The target was an anti-sigma factor antagonist from Pseudonocardiaceae.

Target sequence: MNFEAYLGFNGRTGTVYLTGELDATTAPVFRSLVEQAAERPLDRLVLDMTGLRALSSAGVRWLAFAQQKLPPTASIIVVGASAEVVATIRLAGFDQAITIADRGGAQS

Starting minibinder sequence: MSVEEGKEMIGYIAFWKLYELYRRQGIRDPRELYRAVERFLRRQERRMIAELGPAAAAAIREAVRETLEELRRALQ

Predicted starting complex, target first:
Amino acid sequence: MNFEAYLGFNGRTGTVYLTGELDATTAPVFRSLVEQAAERPLDRLVLDMTGLRALSSAGVRWLAFAQQKLPPTASIIVVGASAEVVATIRLAGFDQAITIADRGGAQS
Amino acid sequence: MSVEEGKEMIGYIAFWKLYELYRRQGIRDPRELYRAVERFLRRQERRMIAELGPAAAAAIREAVRETLEELRRALQ
């Protein structure tokens, strides 16, 4: 399963698009994009997980990294996450620090 | 998620929560920090046991207990 990640900007919103699996092996790519996003003023960072098939327990720590790297005034929004990925985020408690925009019904 | 993944998460999210309380909320009193992390971990404990089932409960509770003990030492 190929992991791919891309960072795009629209004004003060950064979006990281994720495909594949985020785990310890693929984390350096994600870390680099978060560091790039943190170098500019952002109001929000969107993590587009539409293509993300899996988020391991090791991968979850890198969402914490993103929250810690960004200024306190920036929000992190997760979109397109599968129910399994959302469940993992909630079990880690990160739903208290980030916004999950999709609860499995985004198009309806 | 597996029981093993849940146990690994407990330790990691405890110190993430401590960092959030300290850095983002400005809490400096060690007793207040400990109690807030304890409340958070007990909530996540319940969520994990509900997700994984009662067979996982002993392992998850033990991981929480061990983590809180480590946290108490770290805050001294």

All structures and binding effects described here were predicted by computation, and none was measured in an experiment.

The first step, E5L, replaced a glutamate in the binder's first helix that rested against the target's Ser57. Predicted affinity decreased sharply relative to the starting design, which remained the running best. The variant could not be placed reliably on the target, leaving no new contacts to interpret. A polar side chain may suit this site because it can accept hydrogen bonds, as leucine cannot.

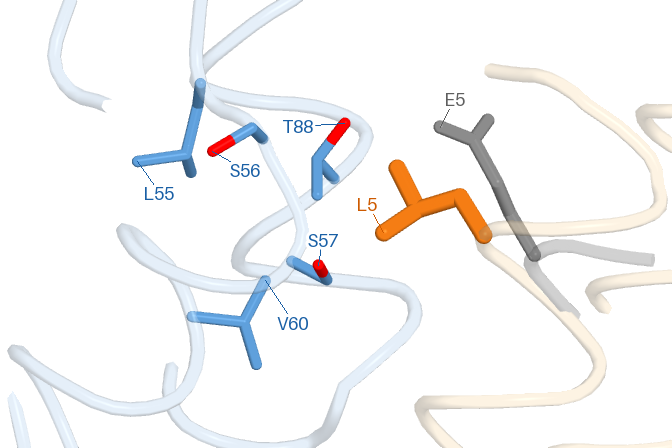
E5L near the target's Ser56, Ser57 and Val60, with the old side chain in gray, the new one in orange and target residues in blue. Dashes in these pictures mark polar contacts in a single prediction; the text follows the consensus of the predictions, so the two can differ.

Q44N shortened a glutamine in the binder's second helix that hydrogen-bonded to the target backbone at Arg90 and Leu91. The result was a large decrease in predicted affinity, and no dependable bound arrangement emerged. Asparagine carries the same amide on a chain one methylene shorter, so reach was probably what mattered.

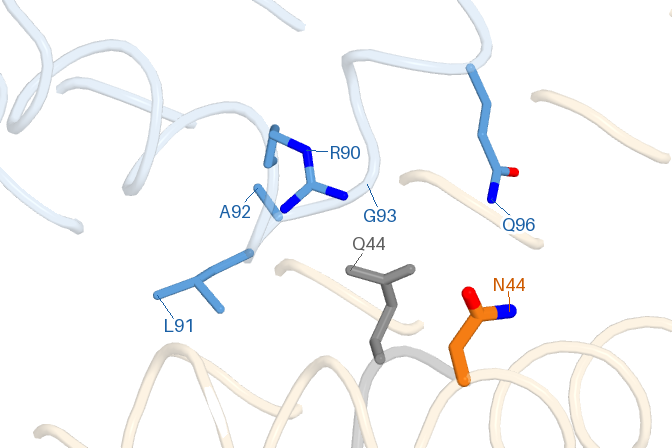
Q44N, overlaid on the earlier complex, beside the target's Arg90, Leu91 and Ala92.

The mutation W16Y altered a tryptophan that lay against the target's Ala64, Gly93, Phe94 and Ala97 and hydrogen-bonded to its Gln67. Predicted affinity decreased, and the mutation was dropped. Tyrosine kept the hydrogen bond and packed against Ala64, Gln67 and Phe94 of the target, but no longer covered Gly93 or Ala97. The binder's Phe40 also lost contact with target Gln96. Reduced coverage may have contributed, although this did not establish that the position needed a large ring.

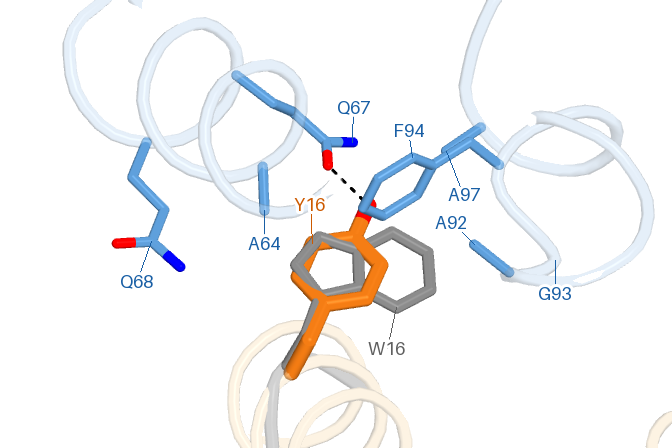
W16Y among the target's Ala64, Gln67, Gly93, Phe94 and Ala97.

In E8P, proline replaced a first-helix glutamate that only grazed the target's Ser57. Predicted affinity decreased greatly, and the starting design stayed in place. No convincing complex was obtained. Because the original contact was so slight, the likelier cause lay in the backbone: proline lacks the amide hydrogen that sustains a helix and may have distorted this one.

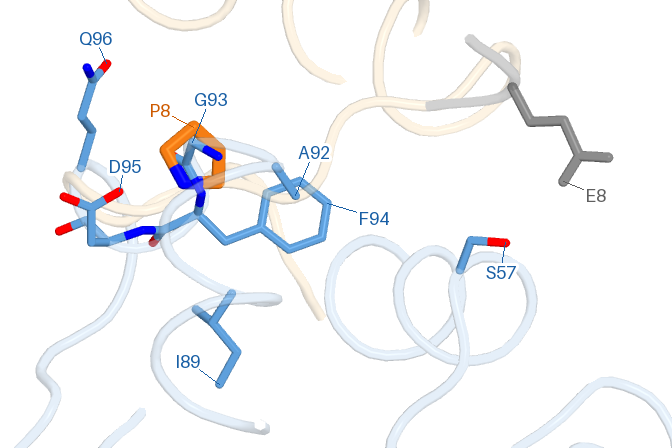
E8P, superimposed on the earlier complex, with target residues including Ser57, Ala92 and Gly93.

The next step was Y12F+W16H+K17F, all in the first helix. The binder's Tyr12 had packed against target Arg61 and Ala64 and hydrogen-bonded to the Arg61 backbone. Its Trp16 had occupied the target patch around Ala64, Gln67 and Phe94, and its Lys17 had bonded to target Gln96. Predicted affinity increased, making this variant the running best.

Phenylalanine at position 12 kept the packing without the hydrogen bond, while that at 17 scarcely reached the target. The binder's His16 lay against target Ala64, Gln67, Gln68 and Phe94 and hydrogen-bonded to both glutamines, a pair with which binder Glu20 and Arg23 also gained contacts. A compact ring able to donate and accept hydrogen bonds plausibly suited this partly polar patch, but the gain could not be assigned to any one mutation.

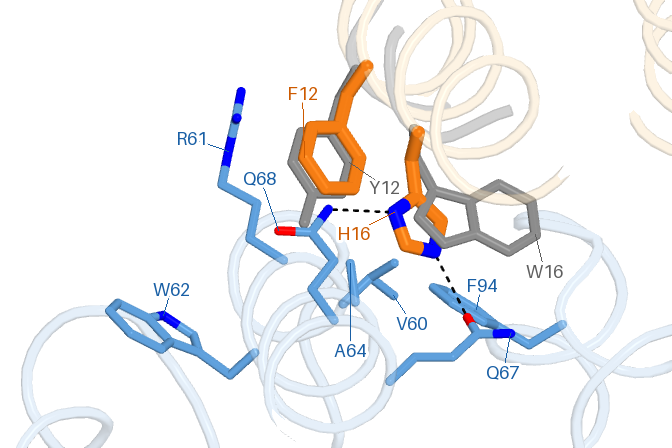
W16H and Y12F against the target's Arg61, Ala64, Gln67, Gln68 and Phe94.

M48F exchanged a second-helix methionine that touched the target's Leu91 for phenylalanine. Predicted affinity was essentially unchanged, so the running best stood. The ring met the same leucine, suggesting that either hydrophobic group could serve. Elsewhere, binder Arg23 gained a hydrogen bond to the backbone of target Gln68, and binder Glu5 lost its packing against target Ser57.

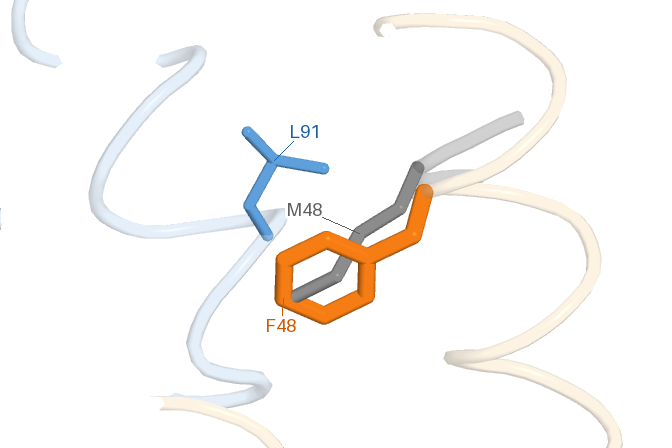
M48F beside the target's Leu91.

Y19W+M48F+E51Y combined that mutation with changes to the binder's Tyr19, which rested on target Gln68, and its Glu51, another neighbor of target Leu91. An increase in predicted affinity followed, and all three mutations were carried forward. Each new ring kept its predecessor's partner. Binder Arg24 gained a hydrogen bond to the backbone of target Leu70, although some contacts with target Gln67 lapsed. Since M48F alone had been neutral, the benefit probably required one or both of the other mutations. Tryptophan offers a broader face to a glutamine, and tyrosine is a more natural cover for leucine than a carboxylate.

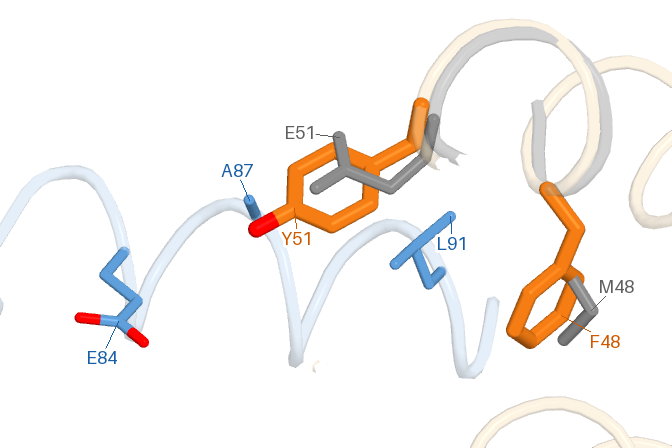
E51Y and M48F near the target's Glu84, Ala87 and Leu91.

F12M+R24E+F48S involved three separate parts of the interface. The binder's Phe12 had lain against target Arg61 and Ala64, and its Phe48 against target Leu91. Its Arg24 had touched target Pro72 and bonded to the target backbone at Gln67 and Leu70. Predicted affinity decreased steeply, and the variant, which had no trustworthy placement, was set aside. Glutamate cannot donate hydrogen bonds to backbone carbonyls as arginine does, and serine offers leucine little surface, but the individual effects were unresolved.

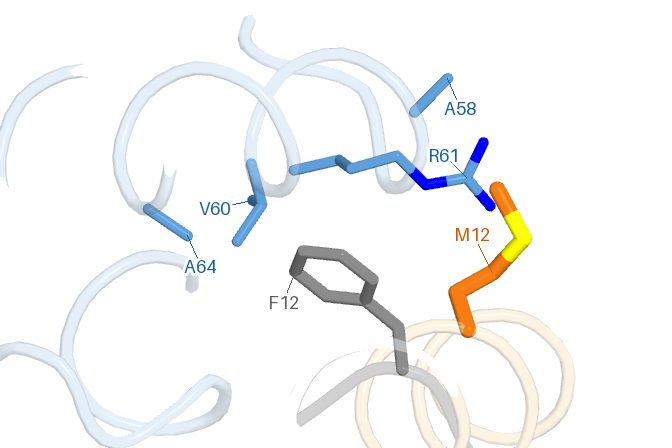
F12M near the target's Val60, Arg61 and Ala64.

With E20Q, a first-helix glutamate in marginal contact with the target's Gln67 became a neutral amide. Predicted affinity stayed about level, and the mutation was not retained. The glutamine did form a hydrogen bond to Gln67. Such a bond may bring little net benefit when both partners must give up bonds to water.

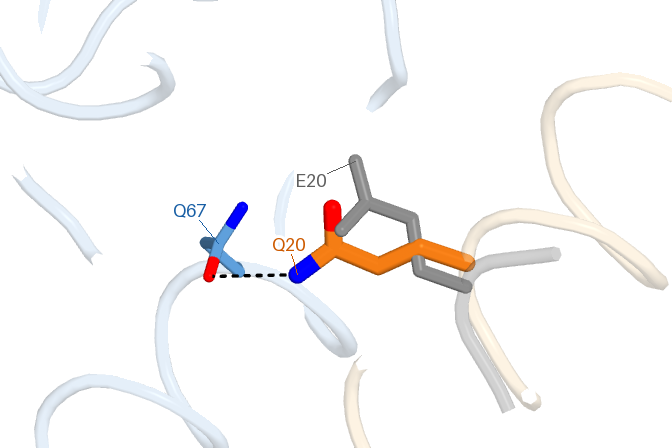
E20Q beside the target's Gln67.

The step M9F+F40L+R47K changed a methionine nestled against the target's Ser57, Leu91 and Ala92, a phenylalanine lying over its Gly93, and an arginine that bonded to its Arg90 backbone and formed a salt bridge with its Asp95. There was a large decrease in predicted affinity, and the running best was kept. Without a reliable complex, the cause remained uncertain. A rigid ring might have crowded position 9, leucine lacks a flat face, and lysine preserves arginine's charge without its spread of hydrogen-bond donors.

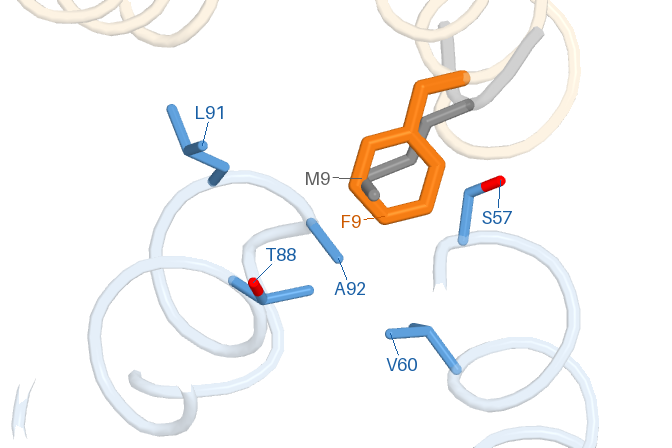
M9F among the target's Ser57, Val60, Leu91 and Ala92.

H16L+W19R+R47D replaced the histidine bonded to the target's Gln67 and Gln68, the tryptophan resting on that same Gln68, and the arginine paired with target Asp95. Predicted affinity decreased severely, and none of the mutations was kept. The binder's Leu16 still touched target Ala64 and Phe94 but made no hydrogen bonds, its Arg19 and Asp47 hardly met the target, and its Arg24 lost its bonds to the target backbone. Dismantling these polar links, while placing a negative charge near the target's aspartate, probably accounted for much of the loss.

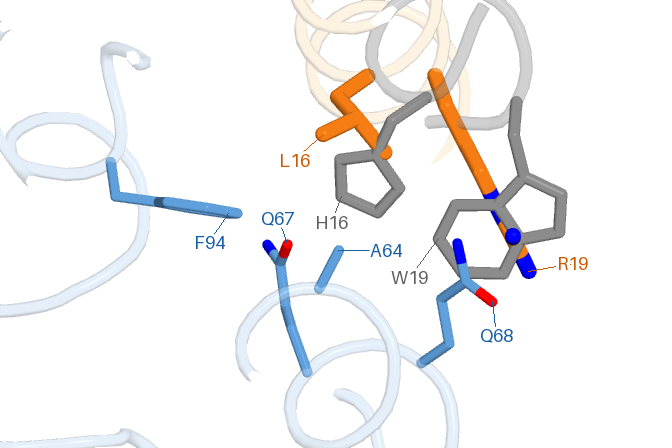
H16L and W19R near the target's Ala64, Gln67, Gln68 and Phe94.

In F12M+H16E+F48Y, the affected rings had contacted, respectively, the target's Arg61 and Ala64, its patch around Gln67 and Gln68, and its Leu91. Predicted affinity decreased by a wide margin, leaving the running best unaltered. The binder's Met12 touched target Val60 and Arg61, its Glu16 retained only target Ala64, and its Arg24 lost its hold. Binder Tyr48 added a hydrogen bond to the backbone of target Leu91, which apparently could not offset the losses along the first helix.

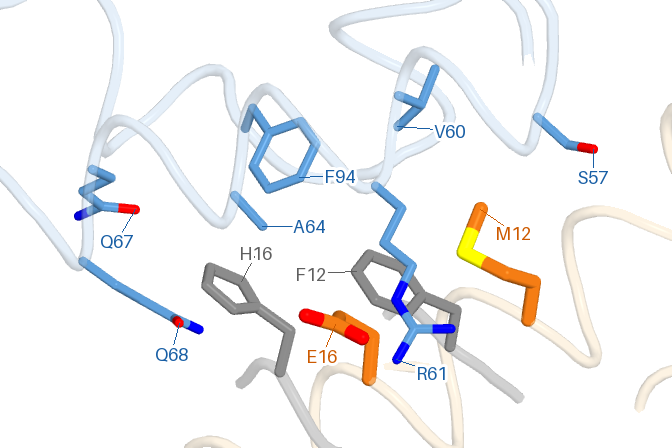
H16E and F12M with the target's Val60, Arg61, Ala64, Gln67 and Gln68.

I13V+W19N+F48Y altered side chains that packed against the target's Ala92, Gln68 and Leu91, in that order. This variant showed a large decrease in predicted affinity and was discarded. Valine still reached Ala92 and tyrosine again bonded to the Leu91 backbone, but asparagine only brushed Gln68. Binder Met9 also parted from target Leu91, and binder Arg24 from target Leu70. Removal of the broad ring at position 19 was a plausible cause, though a cost from the smaller valine or the added hydroxyl could not be excluded.

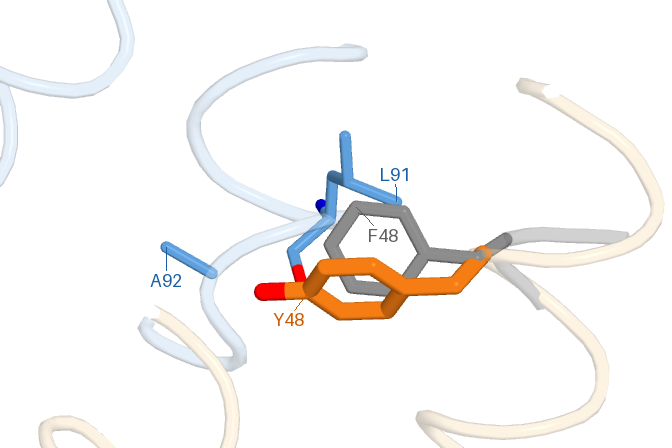
F48Y beside the target's Leu91 and Ala92.

M9I put a branched side chain in place of the first-helix methionine that touched the target's Ser57, Leu91 and Ala92. Predicted affinity increased, and the variant became the running best. Isoleucine kept the serine and alanine contacts and traded target Leu91 for Val60. Nearby, binder Met1 gained packing against target Thr88, and binder Glu5 hydrogen-bonded to the backbone of target Ser57. The shorter, less flexible side chain may have seated this end of the helix more snugly.

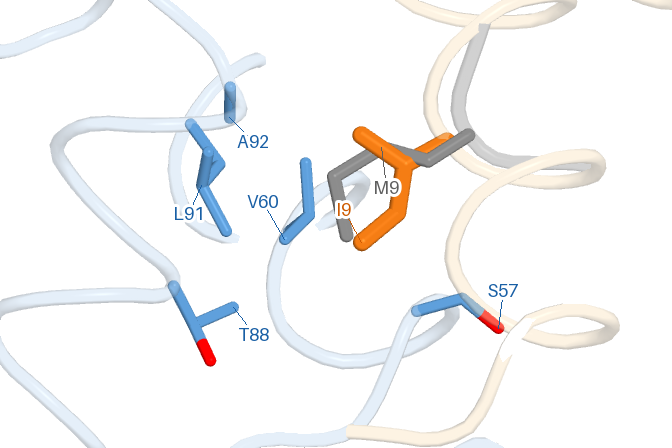
M9I among the target's Ser57, Val60, Thr88, Leu91 and Ala92.

F15P+L21F+A58E changed two residues in the binder's first helix and one in its third, none in steady contact with the target. Predicted affinity decreased strongly, and the set was rejected. The binder's Phe21 reached target Gln96 and Ala97, and its Phe17 reached target Phe94. However, its Glu5, Phe12 and His16 lost contacts with target Ser57, Val60 and Ala64, respectively. That pattern was consistent with proline disturbing the binding helix, although the other mutations may have contributed.

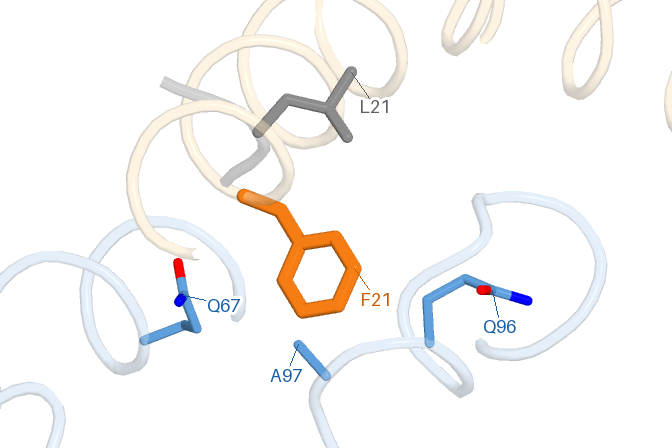
L21F, with the earlier binder overlaid on the new complex, near the target's Gln67, Gln96 and Ala97.

F40Q substituted an amide for the second-helix ring lying over the target's Gly93. A large decrease in predicted affinity resulted, so phenylalanine stayed. The glutamine touched target Gln96 instead. Although binder His16 and Phe17 gained contacts, the first helix lost its hydrogen bond to target Ser57 and its packing against target Val60. Glycine leaves the backbone exposed, and a flat nonpolar ring probably covered it better than a flexible polar chain.

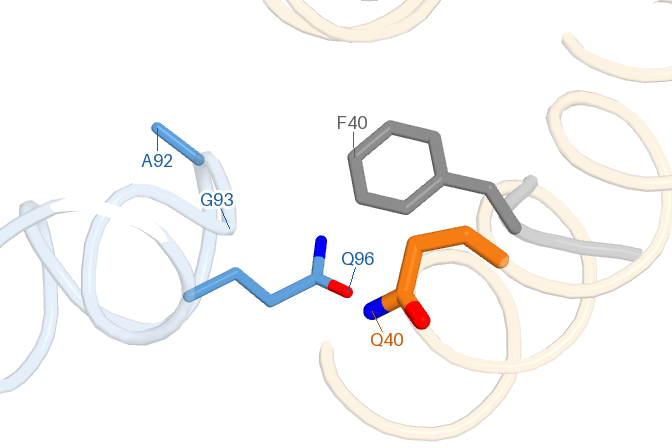
F40Q near the target's Ala92, Gly93 and Gln96.

F12Y+W19Y+R23E restored two original tyrosines and reversed a charge. In the running best, binder Phe12 touched target Val60, Arg61 and Ala64, binder Trp19 rested on target Gln68, and binder Arg23 had no persistent partner. Predicted affinity decreased, and the mutations were not adopted. The tyrosines preserved these contacts except the one with Val60. The more hydrophobic ring at 12 and the broader one at 19 may have fitted better, but their effects could not be separated from the charge reversal.

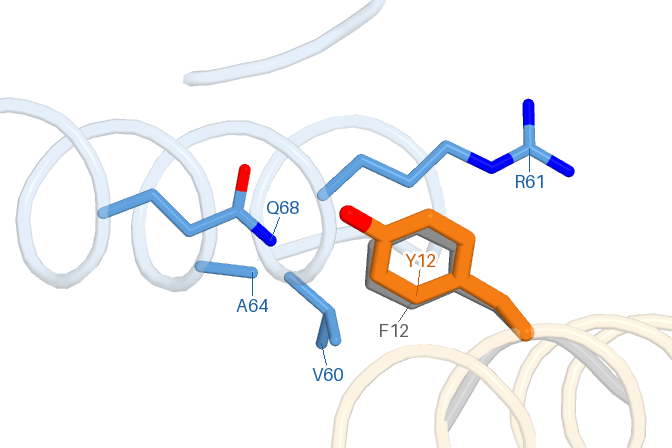
F12Y beside the target's Val60, Arg61 and Ala64.

F15P, on its own, replaced a first-helix phenylalanine that made no lasting contact with the target. Predicted affinity decreased, though less than when L21F and A58E accompanied it, and the running best held. Proline made no steady contact either, yet the interface shifted. Binder Glu8 and Ile13 gained packing around target Ser57, while binder Met1, Glu5 and Phe12 lost contacts with target Leu91, Ser57 and Val60, respectively. The mutation probably acted through the shape of the helix.

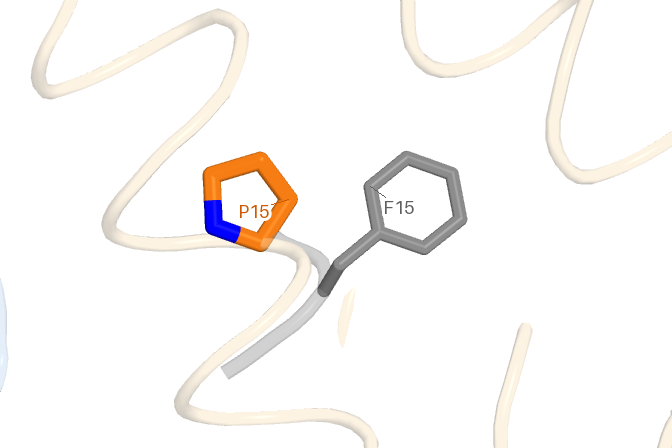
F15P, with the earlier binder overlaid on the new complex and no target residue close enough to be drawn.

The best design overall was the one produced by the M9I step, carrying M9I+Y12F+W16H+K17F+Y19W+M48F+E51Y. Its predicted affinity had increased greatly over that of the starting design, and its interface was modelled with confidence.

Final sequence: MSVEEGKEIIGFIAFHFLWELYRRQGIRDPRELYRAVERFLRRQERRFIAYLGPAAAAAIREAVRETLEELRRALQ

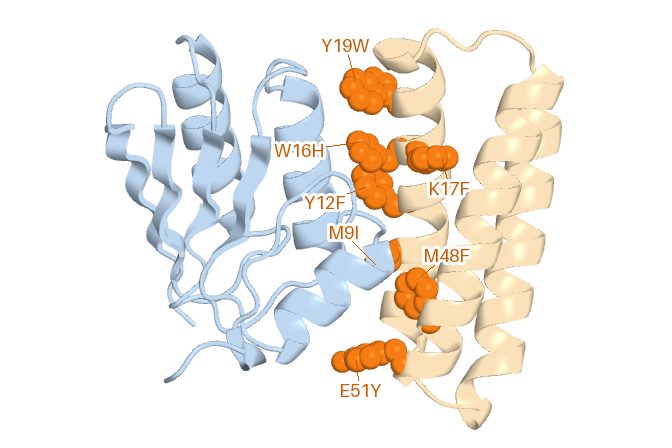
The whole final complex, with the target in pale blue, the binder in pale orange and the side chains that differ from the start as orange spheres.

Against this target, the predictions favored an unbroken first helix with Ile9, Phe12 and Ile13 supplying hydrophobic cover for the target's Val60, Ala64 and Ala92, and with glutamate at position 5 beside its Ser57. Farther along, the preferred binder presented His16 for hydrogen bonds to target Gln67 and Gln68, a broad Trp19 ring against the latter, and Arg24 as a donor to the adjoining target backbone. Several of these preferences rested only on combined mutations.

On the second helix, the predictions favored an aromatic Phe40 over target Gly93, the full reach of binder Gln44 to the target backbone at Arg90 and Leu91, and binder Arg47 opposite target Asp95. Rings at positions 48 and 51 covered target Leu91, although methionine served about as well at 48 when compared directly. The predictions disfavored proline in the first helix, leucine at 5, a shorter amide at 44, glutamine at 40, and combinations that removed the polar links at 16, 24 or 47. An added hydrogen bond alone did not ensure an increase in predicted affinity.